Engineer: We are looking at a nanobody against the TrkA C-terminal domain-containing protein from Dinoroseobacter, possibly just one domain of it. The two sequences are these.

Target sequence: MTLPETFPAGKVSGLDLPRDTRPVARIRDGVEALADPETELCPGDCLLLAGTPDALETAAKALKDA

Starting nanobody: QVQLQESGGGLVQAGGSLRLSCAASGNTDGIVAEGWYRQAPGKEREFVAGIYRGVLRLYADSVKGRFTISRDNAKNTVYLQMNSLKPEDTAVYYCAVRVRLEPDGDDREIYWGQGTQVTVSS

Computed backbone of the complex, before any changes:
């Protein structure tokens, strides 16, 4: 899912996702990086999440408003 | 329209704690995001912490592990618990909310509080 233009740039470690979700990878300009705690997230990045279907939907809705 | 009232600021020694509150009133049903920003003299306003749809939290790197954002749904109040305060945390702290203009729309409006001063002395 794509991070909104309003997303405050920062590290994966600053992101406290809902239960039953976890960050997997950041995709920027077609390049994949592991979502390690030090990996930087910026507006327009694609963040790949893992989790249950309901948890993923909840997290995606919340991230769109970040 | 949404009105925001911040409270809880003040003067505290380094290593101390403060809890900021932001009470929202008015047409609060459309709030989709709540957050705290701060602005120190001579610097740009910066993001501190946010809660999104009540389920996702985000923290600036400089405050992660020291600050905790939370909300009380019954009171329409958002809190920022600030622990292990440093002189670098000195700033005016602003509460902000984003409100959905239409149930199915993508348009958002942002409302700001007037700010509360936090001063951390060494």
């Amino acid at each position: 899912m794509t991070l909104p233009e309003t997303f405050p740039a920062g590290k994966v470690s600053g992101l406290d996702l809902p239960r039953d979700t976890r960050p997997v990878a950041r995709i920027r300009d077609g390049v994949e990086a592991l979502a390690d705690p030090e990996t930087e997230l910026c507006p327009g990045d694609c963040l790949l999440l893992a989790g249950t279907p309901d948890a993923l939907e909840t997290a995606a809705k919340a991230l769109k408003d970040a | 329209q949404v009105q925001l009232q911040e409270s809880g600021g003040g003067l505290v020694q380094a290593g101390g704690s403060l809890r900021l509150s932001c009470a929202a009133s008015g047409n609060t049903d459309g709030i989709v995001a709540e957050g705290w920003y701060r602005q120190a003299p001579g610097k740009e306003r910066e993001f501190v912490a946010g809660i999104y749809r009540g389920v996702l939290r985000l923290y600036a790197d400089s405050v992660k592990g020291r600050f905790t954002i939370s909300r009380d749904n019954a009171k329409n109040t958002v809190y920022l618990q600030m622990n292990s305060l440093k002189p670098e945390d000195t700033a005016v702290y602003y509460c902000a909310v984003r409100v959905r203009l239409e149930p199915d729309g993508d348009d958002r409006e942002i409302y700001w509080g007037q700010g509360t001063q936090v001063t951390v002395s060494s």

Where does the nanobody sit?

Analyst: Mostly on its CDR2, with help from CDR3. Numbering here simply counts along each chain. The structures and the binding effects we discuss all come from computation; none has been measured.

On the target, F7, P8 and L15 form one greasy patch, L17, P18, T58, A62 and L63 another, and K61 and D65 add charge. In the starting model, the binder's L58 packs on the first patch, while V55 and L56 cover the second. Binder R53 and R108 form salt bridges with target D65, and Y52 packs beside it. The backbones of binder R57 and Y59 hydrogen-bond to those of target D16 and G14.

Engineer: Round one takes that design as the baseline and makes one mutation in CDR2, Y52F. What does losing the hydroxyl do?

Analyst: It is predicted to impair binding, so the baseline stays. Y52 packs on target A62, D65 and A66; for F52 the model gives no dependable placement. Phenylalanine keeps the ring and loses only the polar hydroxyl, so that group probably helps beside the charged D65.

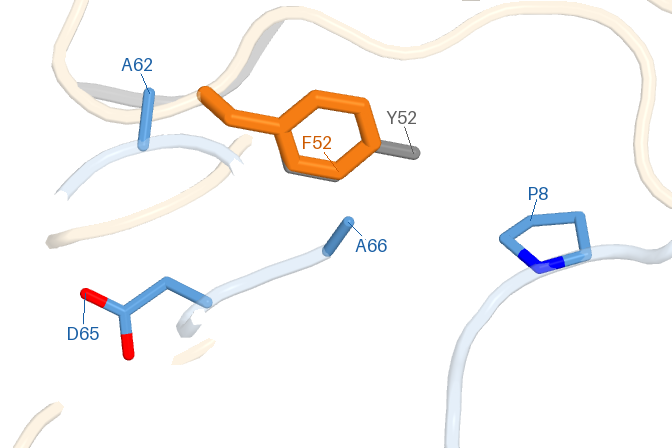
Close-up of Y52F, with the old side chain in gray, the new one in orange and target residues P8, A62, D65 and A66 in blue. Here and below, any dashes link polar atoms that lie close in one sampled model; a bond that most other predictions lack is treated as absent in the text.

Engineer: The next round pairs two CDR2 neighbors, R57Q/L58I. One drops a charge; the other only reshapes a greasy side chain.

Analyst: This pair ranks better and becomes the baseline. Q57 keeps the backbone hydrogen bond to D16, and I58 still packs on F7, P8 and L15. Nearby, binder R53 now also packs on target K61, and L56 reaches L17. Those extra contacts may contribute, but the round can't say which mutation earns the gain.

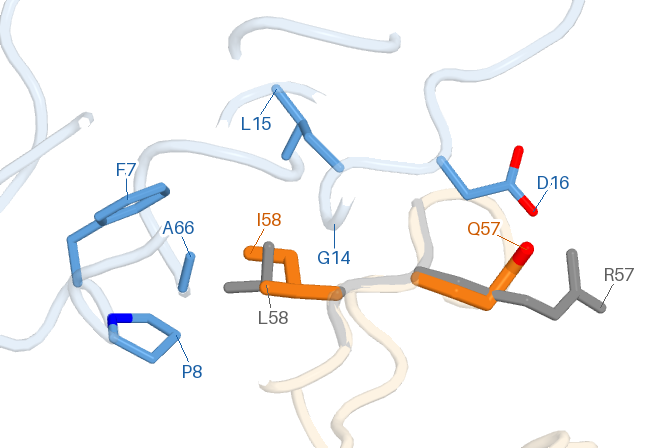
Close-up of L58I and R57Q beside target residues F7, P8, L15 and D16.

Engineer: From that baseline, R53G/Y59E. Glycine strips position 53 bare, and position 59 turns acidic.

Analyst: The double mutant is inferior by the score and is dropped. R53 was packing on K61 and A62 and forming a salt bridge with D65; G53 only grazes A62. E59 keeps the backbone hydrogen bond to G14 but brings a negative charge near the target's D16. Losing the salt bridge and adding that repulsion are both plausible causes, and they can't be separated here.

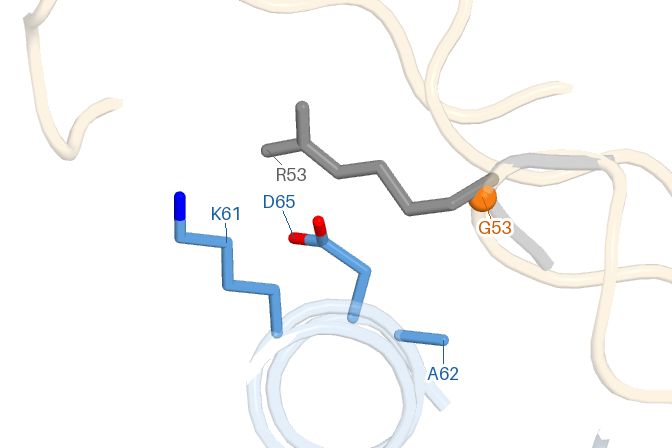
Close-up of R53G beside target residues K61, A62 and D65.

Engineer: Now R53W/Q57R/Y59F: a large aromatic at 53, arginine back at 57, and a hydroxyl removed at 59.

Analyst: The triple is expected to be a stronger binder, and it is the new baseline. W53 packs on K61, A62 and D65 and hydrogen-bonds to D65, whereas R53 put a positive charge close to the target's K61. R57 keeps its backbone bond to D16 and now packs on that residue too, while F59 retains the backbone bond to G14. A likely reason is that tryptophan adds contact area without repelling K61, though the three mutations were never scored apart.

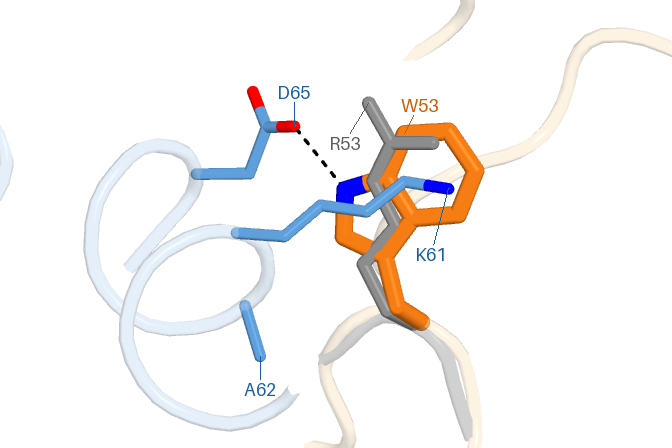
Close-up of R53W beside target residues K61, A62 and D65.

Engineer: Next, V55N/I58N/R98S, which puts small polar groups at two greasy CDR2 positions and one CDR3 position.

Analyst: Predicted binding falls sharply, and the baseline holds. Before the change, V55 packed on P18 and T58, I58 on F7, P8 and L15, and R98 on T6, with a hydrogen bond to the backbone of D65. None of the replacements is placed reliably. Polar asparagine is probably a poor match for the greasy patches, but the blame can't be divided.

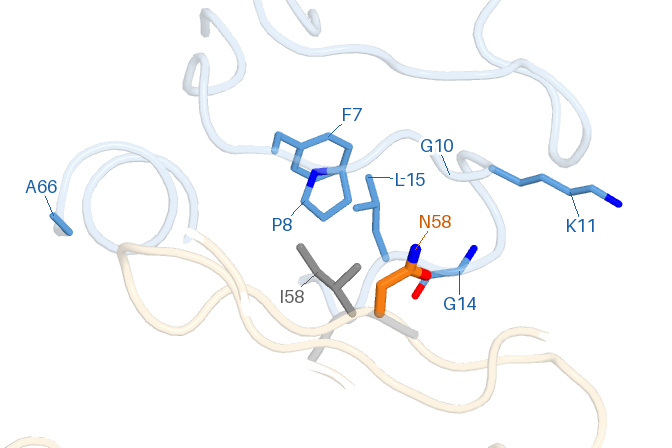
Close-up of I58N beside target residues F7, P8 and L15.

Engineer: A gentler one: L56V alone, still greasy but smaller.

Analyst: It is predicted to be neutral, so the baseline is kept. L56 packs on L17, A62 and L63; V56 holds L17 and A62, and swaps L63 for A59. Elsewhere, binder V55 loses P18 while R98 gains a hydrogen bond to the backbone of A66. Valine is presumably greasy enough to do much the same job.

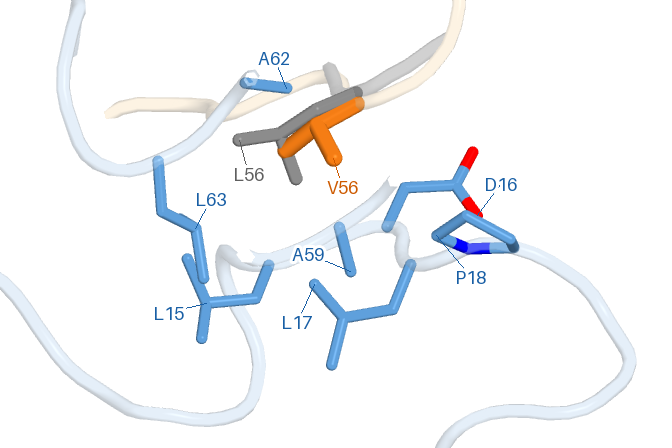
Close-up of L56V beside target residues L17, A59, A62 and L63.

Engineer: Then A33I/R57G, with a bulkier residue in CDR1 and no side chain at 57.

Analyst: This one ranks far worse and goes no further. A33 made only slight contact with D65, while R57 packed on D16 and bonded to it through the backbone. The model has no trustworthy pose for either replacement. Glycine gives up arginine's positive charge beside acidic D16, which may hurt, but added bulk at 33 could matter as well.

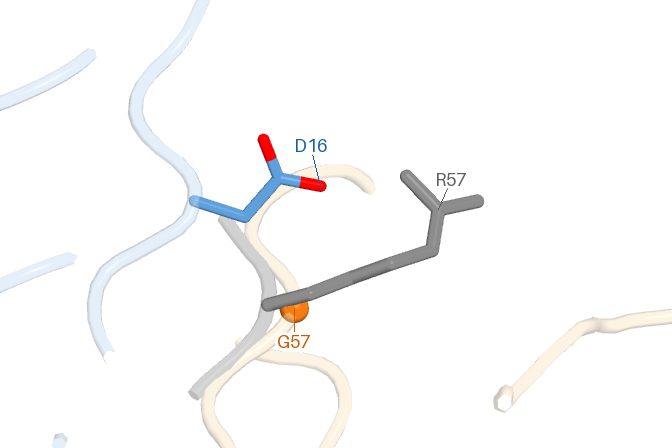
Close-up of R57G, laid onto the earlier design's pose, beside target residue D16.

Engineer: What about Y52Q/V55M/L56H, three side chains across CDR2?

Analyst: It is predicted to be strongly deleterious, and the baseline is unchanged. Y52 was on A62, D65 and A66, V55 on P18 and T58, and L56 on L17, A62 and L63. The new interface is too uncertain to read. Histidine is more polar than leucine and may suit that greasy pocket poorly, yet any of the three could be responsible.

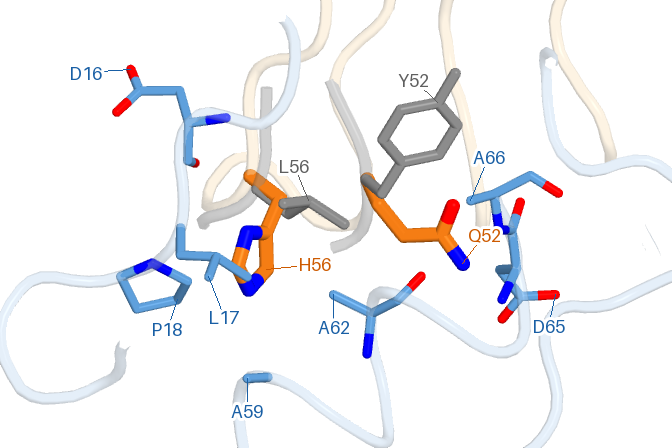
Close-up of L56H and Y52Q, laid onto the earlier design's pose, beside target residues L17, A62, D65 and A66.

Engineer: Back to position 56 by itself: L56I. Same size and same greasiness as leucine.

Analyst: Even so, it is expected to be a weaker binder, and L56 remains. I56 keeps L17, A62 and L63 and adds A59, so its own contacts don't explain the drop. Nor does its branched shape alone, since valine is branched too and came out level. One possible cost is that binder R57 no longer packs on D16.

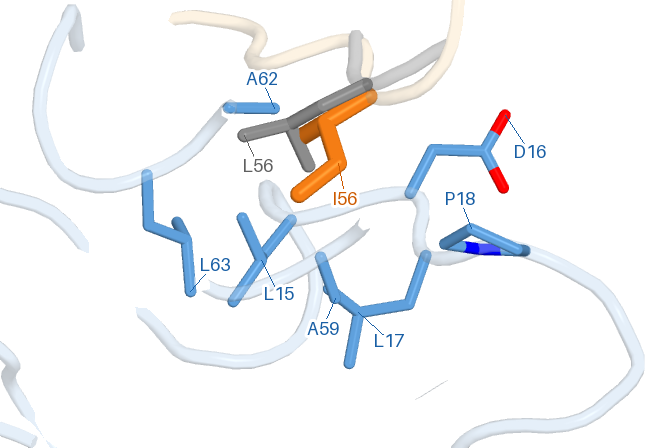
Close-up of L56I beside target residues L17, A59, A62 and L63.

Engineer: Next comes W53R/L56P/R57S, which restores the starting arginine at 53 and changes two neighbors.

Analyst: By the score it is far inferior, so it is set aside. W53 had packed on K61, A62 and D65, with a hydrogen bond to D65; L56 had covered L17, A62 and L63; R57 had packed on D16. No new contact is predicted with confidence. Serine removes the positive charge facing D16, a plausible loss, but proline and arginine came along with it.

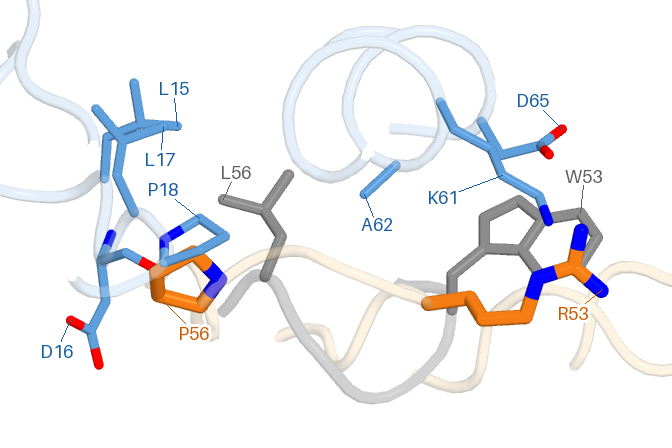
Close-up of L56P and W53R, laid onto the earlier design's pose, beside target residues L17, K61, A62 and D65.

Engineer: And V55I/L56W/R98T? That adds bulk at two greasy positions and takes a charge from CDR3.

Analyst: The computed ranking drops a long way, and the baseline survives. V55 packed on P18 and T58, L56 on L17, A62 and L63, and R98 on T6 while hydrogen-bonding to the backbone of D65. Their replacements have no firm placement. Tryptophan may simply be too large for leucine's place, though the other two mutations are equally open to suspicion.

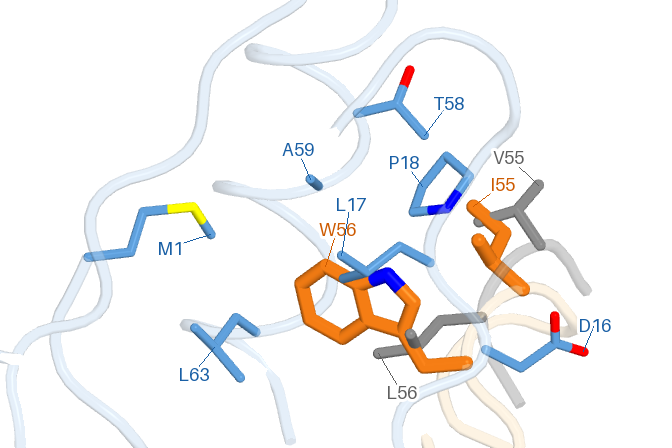
Close-up of L56W and V55I beside target residues L17, P18, T58 and L63.

Engineer: Now A33N/W53N/R108Y, with polar groups at all three positions around D65.

Analyst: It is predicted to impair binding severely, and the baseline stands. Yet the model shows plenty of contacts. N33 hydrogen-bonds to the backbone of D65, N53 to D65 and the backbone of K61, and Y108 to D65 where R108 had a salt bridge. Binder R100 even gains a salt bridge with D65. On the other side, N53 packs only on A62, and Y52 leaves D65. Losing tryptophan's broad surface may outweigh the new polar bonds, but the contacts don't settle it.

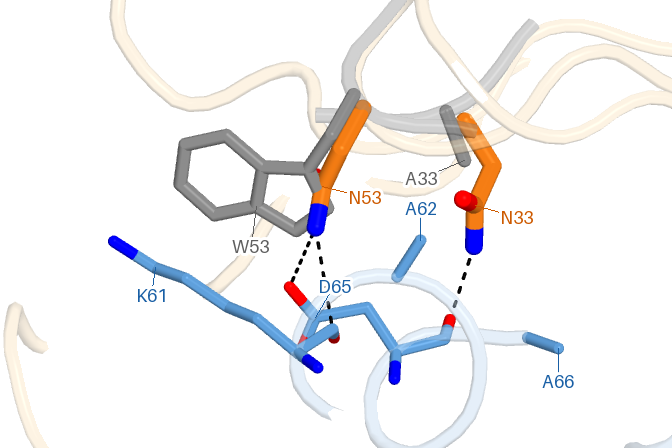
Close-up of W53N and A33N beside target residues K61, A62 and D65.

Engineer: A single mutation again: I58T.

Analyst: This alone ranks far worse, so I58 stays. I58 packs on F7, P8 and L15, and T58 has no reliable pose. Threonine is smaller and carries a polar hydroxyl, which probably wastes the greasy patch. With nothing else altered, the loss belongs to this position.

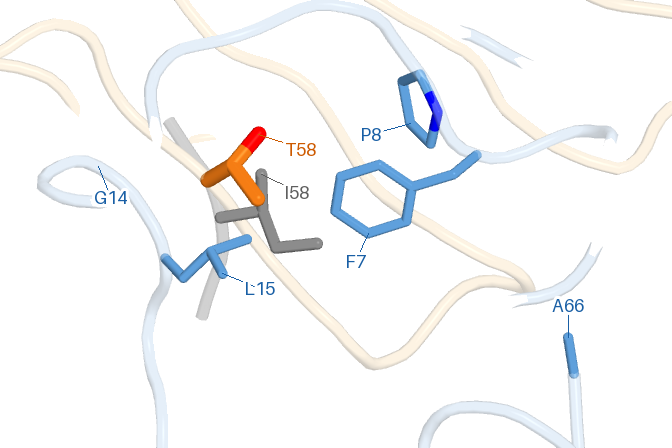
Close-up of I58T beside target residues F7, P8 and L15.

Engineer: Then W53D/I58F, an acid at 53 and an aromatic ring at 58.

Analyst: It is expected to be a much weaker binder and isn't carried forward. F58 actually touches more, adding A9, G10 and G14 to F7, P8 and L15. D53 forms a salt bridge with K61 but also sits close to D65, another negative charge. That repulsion is a reasonable suspect, though the pair can't be split.

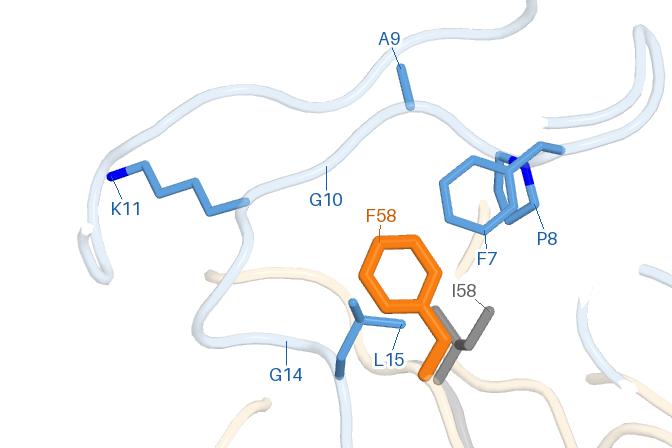
Close-up of I58F beside target residues F7, P8, A9, G10, G14 and L15.

Engineer: Next, A33Y/F59T, a large ring in CDR1 and a small polar residue at 59.

Analyst: The pair is predicted to be highly deleterious, leaving the baseline in place. A33 barely met D65, and F59 held G14 through its backbone; neither new residue is confidently placed. Tyrosine may be too bulky at 33, but the old contacts don't say which change does the harm.

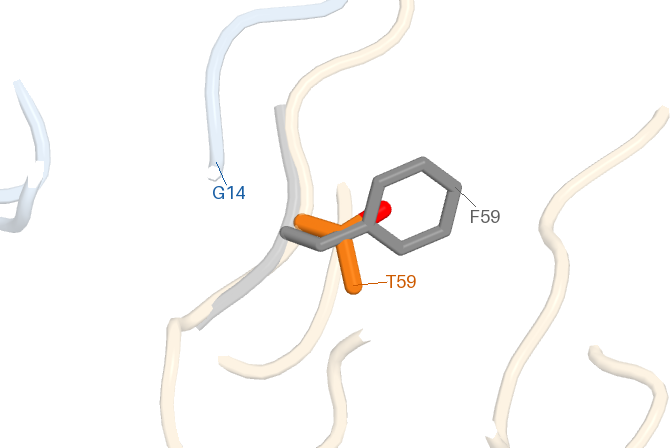
Close-up of F59T, laid onto the earlier design's pose, beside target residue G14.

Engineer: And Y52D/L56K/I58F, which adds two charges and a ring?

Analyst: Far worse again by prediction, with no change of baseline. Y52 packed on A62, D65 and A66, L56 on L17, A62 and L63, and I58 on F7, P8 and L15, but the new contacts are unresolved. D52 would put a negative charge near D65, and K56 a charge among greasy residues. Both look unfavorable, and neither is isolated.

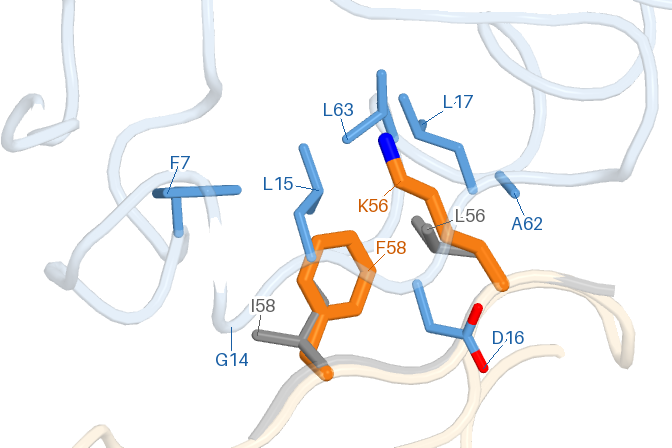
Close-up of I58F and L56K, laid onto the earlier design's pose, beside target residues F7, L15, L17, A62 and L63.

Engineer: Now R98K in CDR3, exchanging one positive side chain for another.

Analyst: It is superior by the score and becomes the baseline. K98 keeps the hydrogen bond to the backbone of D65 and packs on D65 itself, giving up R98's contact with T6. Keeping a positive charge against that acid probably helps, and as a lone mutation it owns the gain.

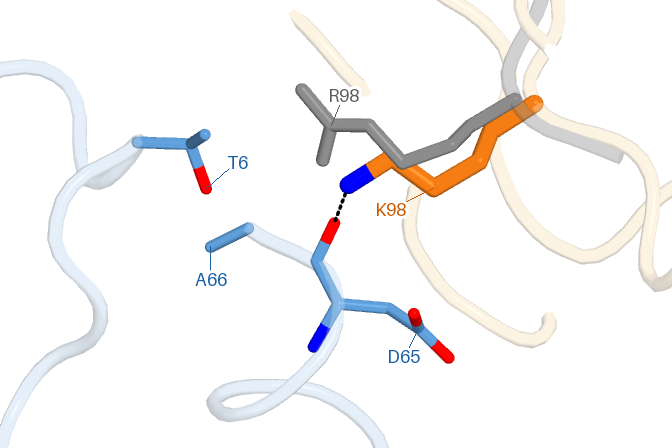
Close-up of R98K beside target residues T6, D65 and A66.

Engineer: So which design finishes on top?

Analyst: That last one. It carries R53W, L58I, Y59F and R98K relative to the start, with R57 back to its original arginine, and it is predicted to bind far better than the starting design.

Final nanobody: QVQLQESGGGLVQAGGSLRLSCAASGNTDGIVAEGWYRQAPGKEREFVAGIYWGVLRIFADSVKGRFTISRDNAKNTVYLQMNSLKPEDTAVYYCAVKVRLEPDGDDREIYWGQGTQVTVSS

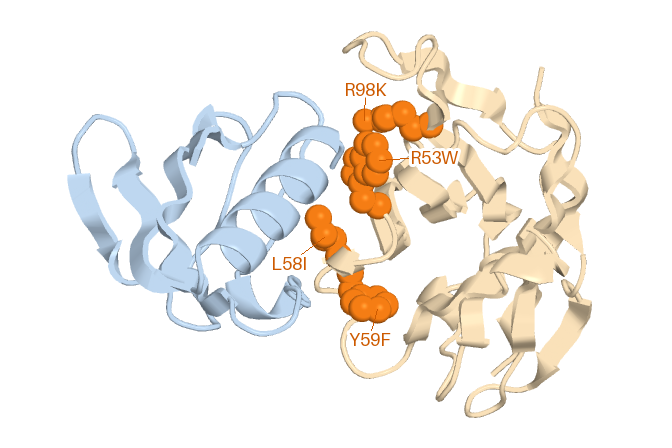
The whole final complex, with the target in pale blue, the binder in pale orange and the side chains that differ from the start as orange spheres.

Engineer: What does this target want from a binder?

Analyst: The predictions favor a greasy CDR2 flanked by groups that suit D65. At 58, use isoleucine against F7, P8 and L15; threonine fails alone, and asparagine and phenylalanine appear only in losing combinations. At 56, leucine or valine serves L17 and A62, while isoleucine is somewhat worse. Proline, tryptophan, histidine and lysine there have only failed in company. Keep valine at 55, where every change tried sits in a losing combination.

Around D65, keep tyrosine at 52, a positive residue at 98, ideally lysine, and arginine at 108. Tryptophan looks best at 53, though its gain came with two other mutations. Avoid glycine or an acid there, with the same caution. Arginine at 57 suits acidic D16; glutamine also appeared in an improving pair, but glycine and serine only in failures. Phenylalanine at 59 and small alanine at 33 are the safer choices, on evidence that is all from combinations.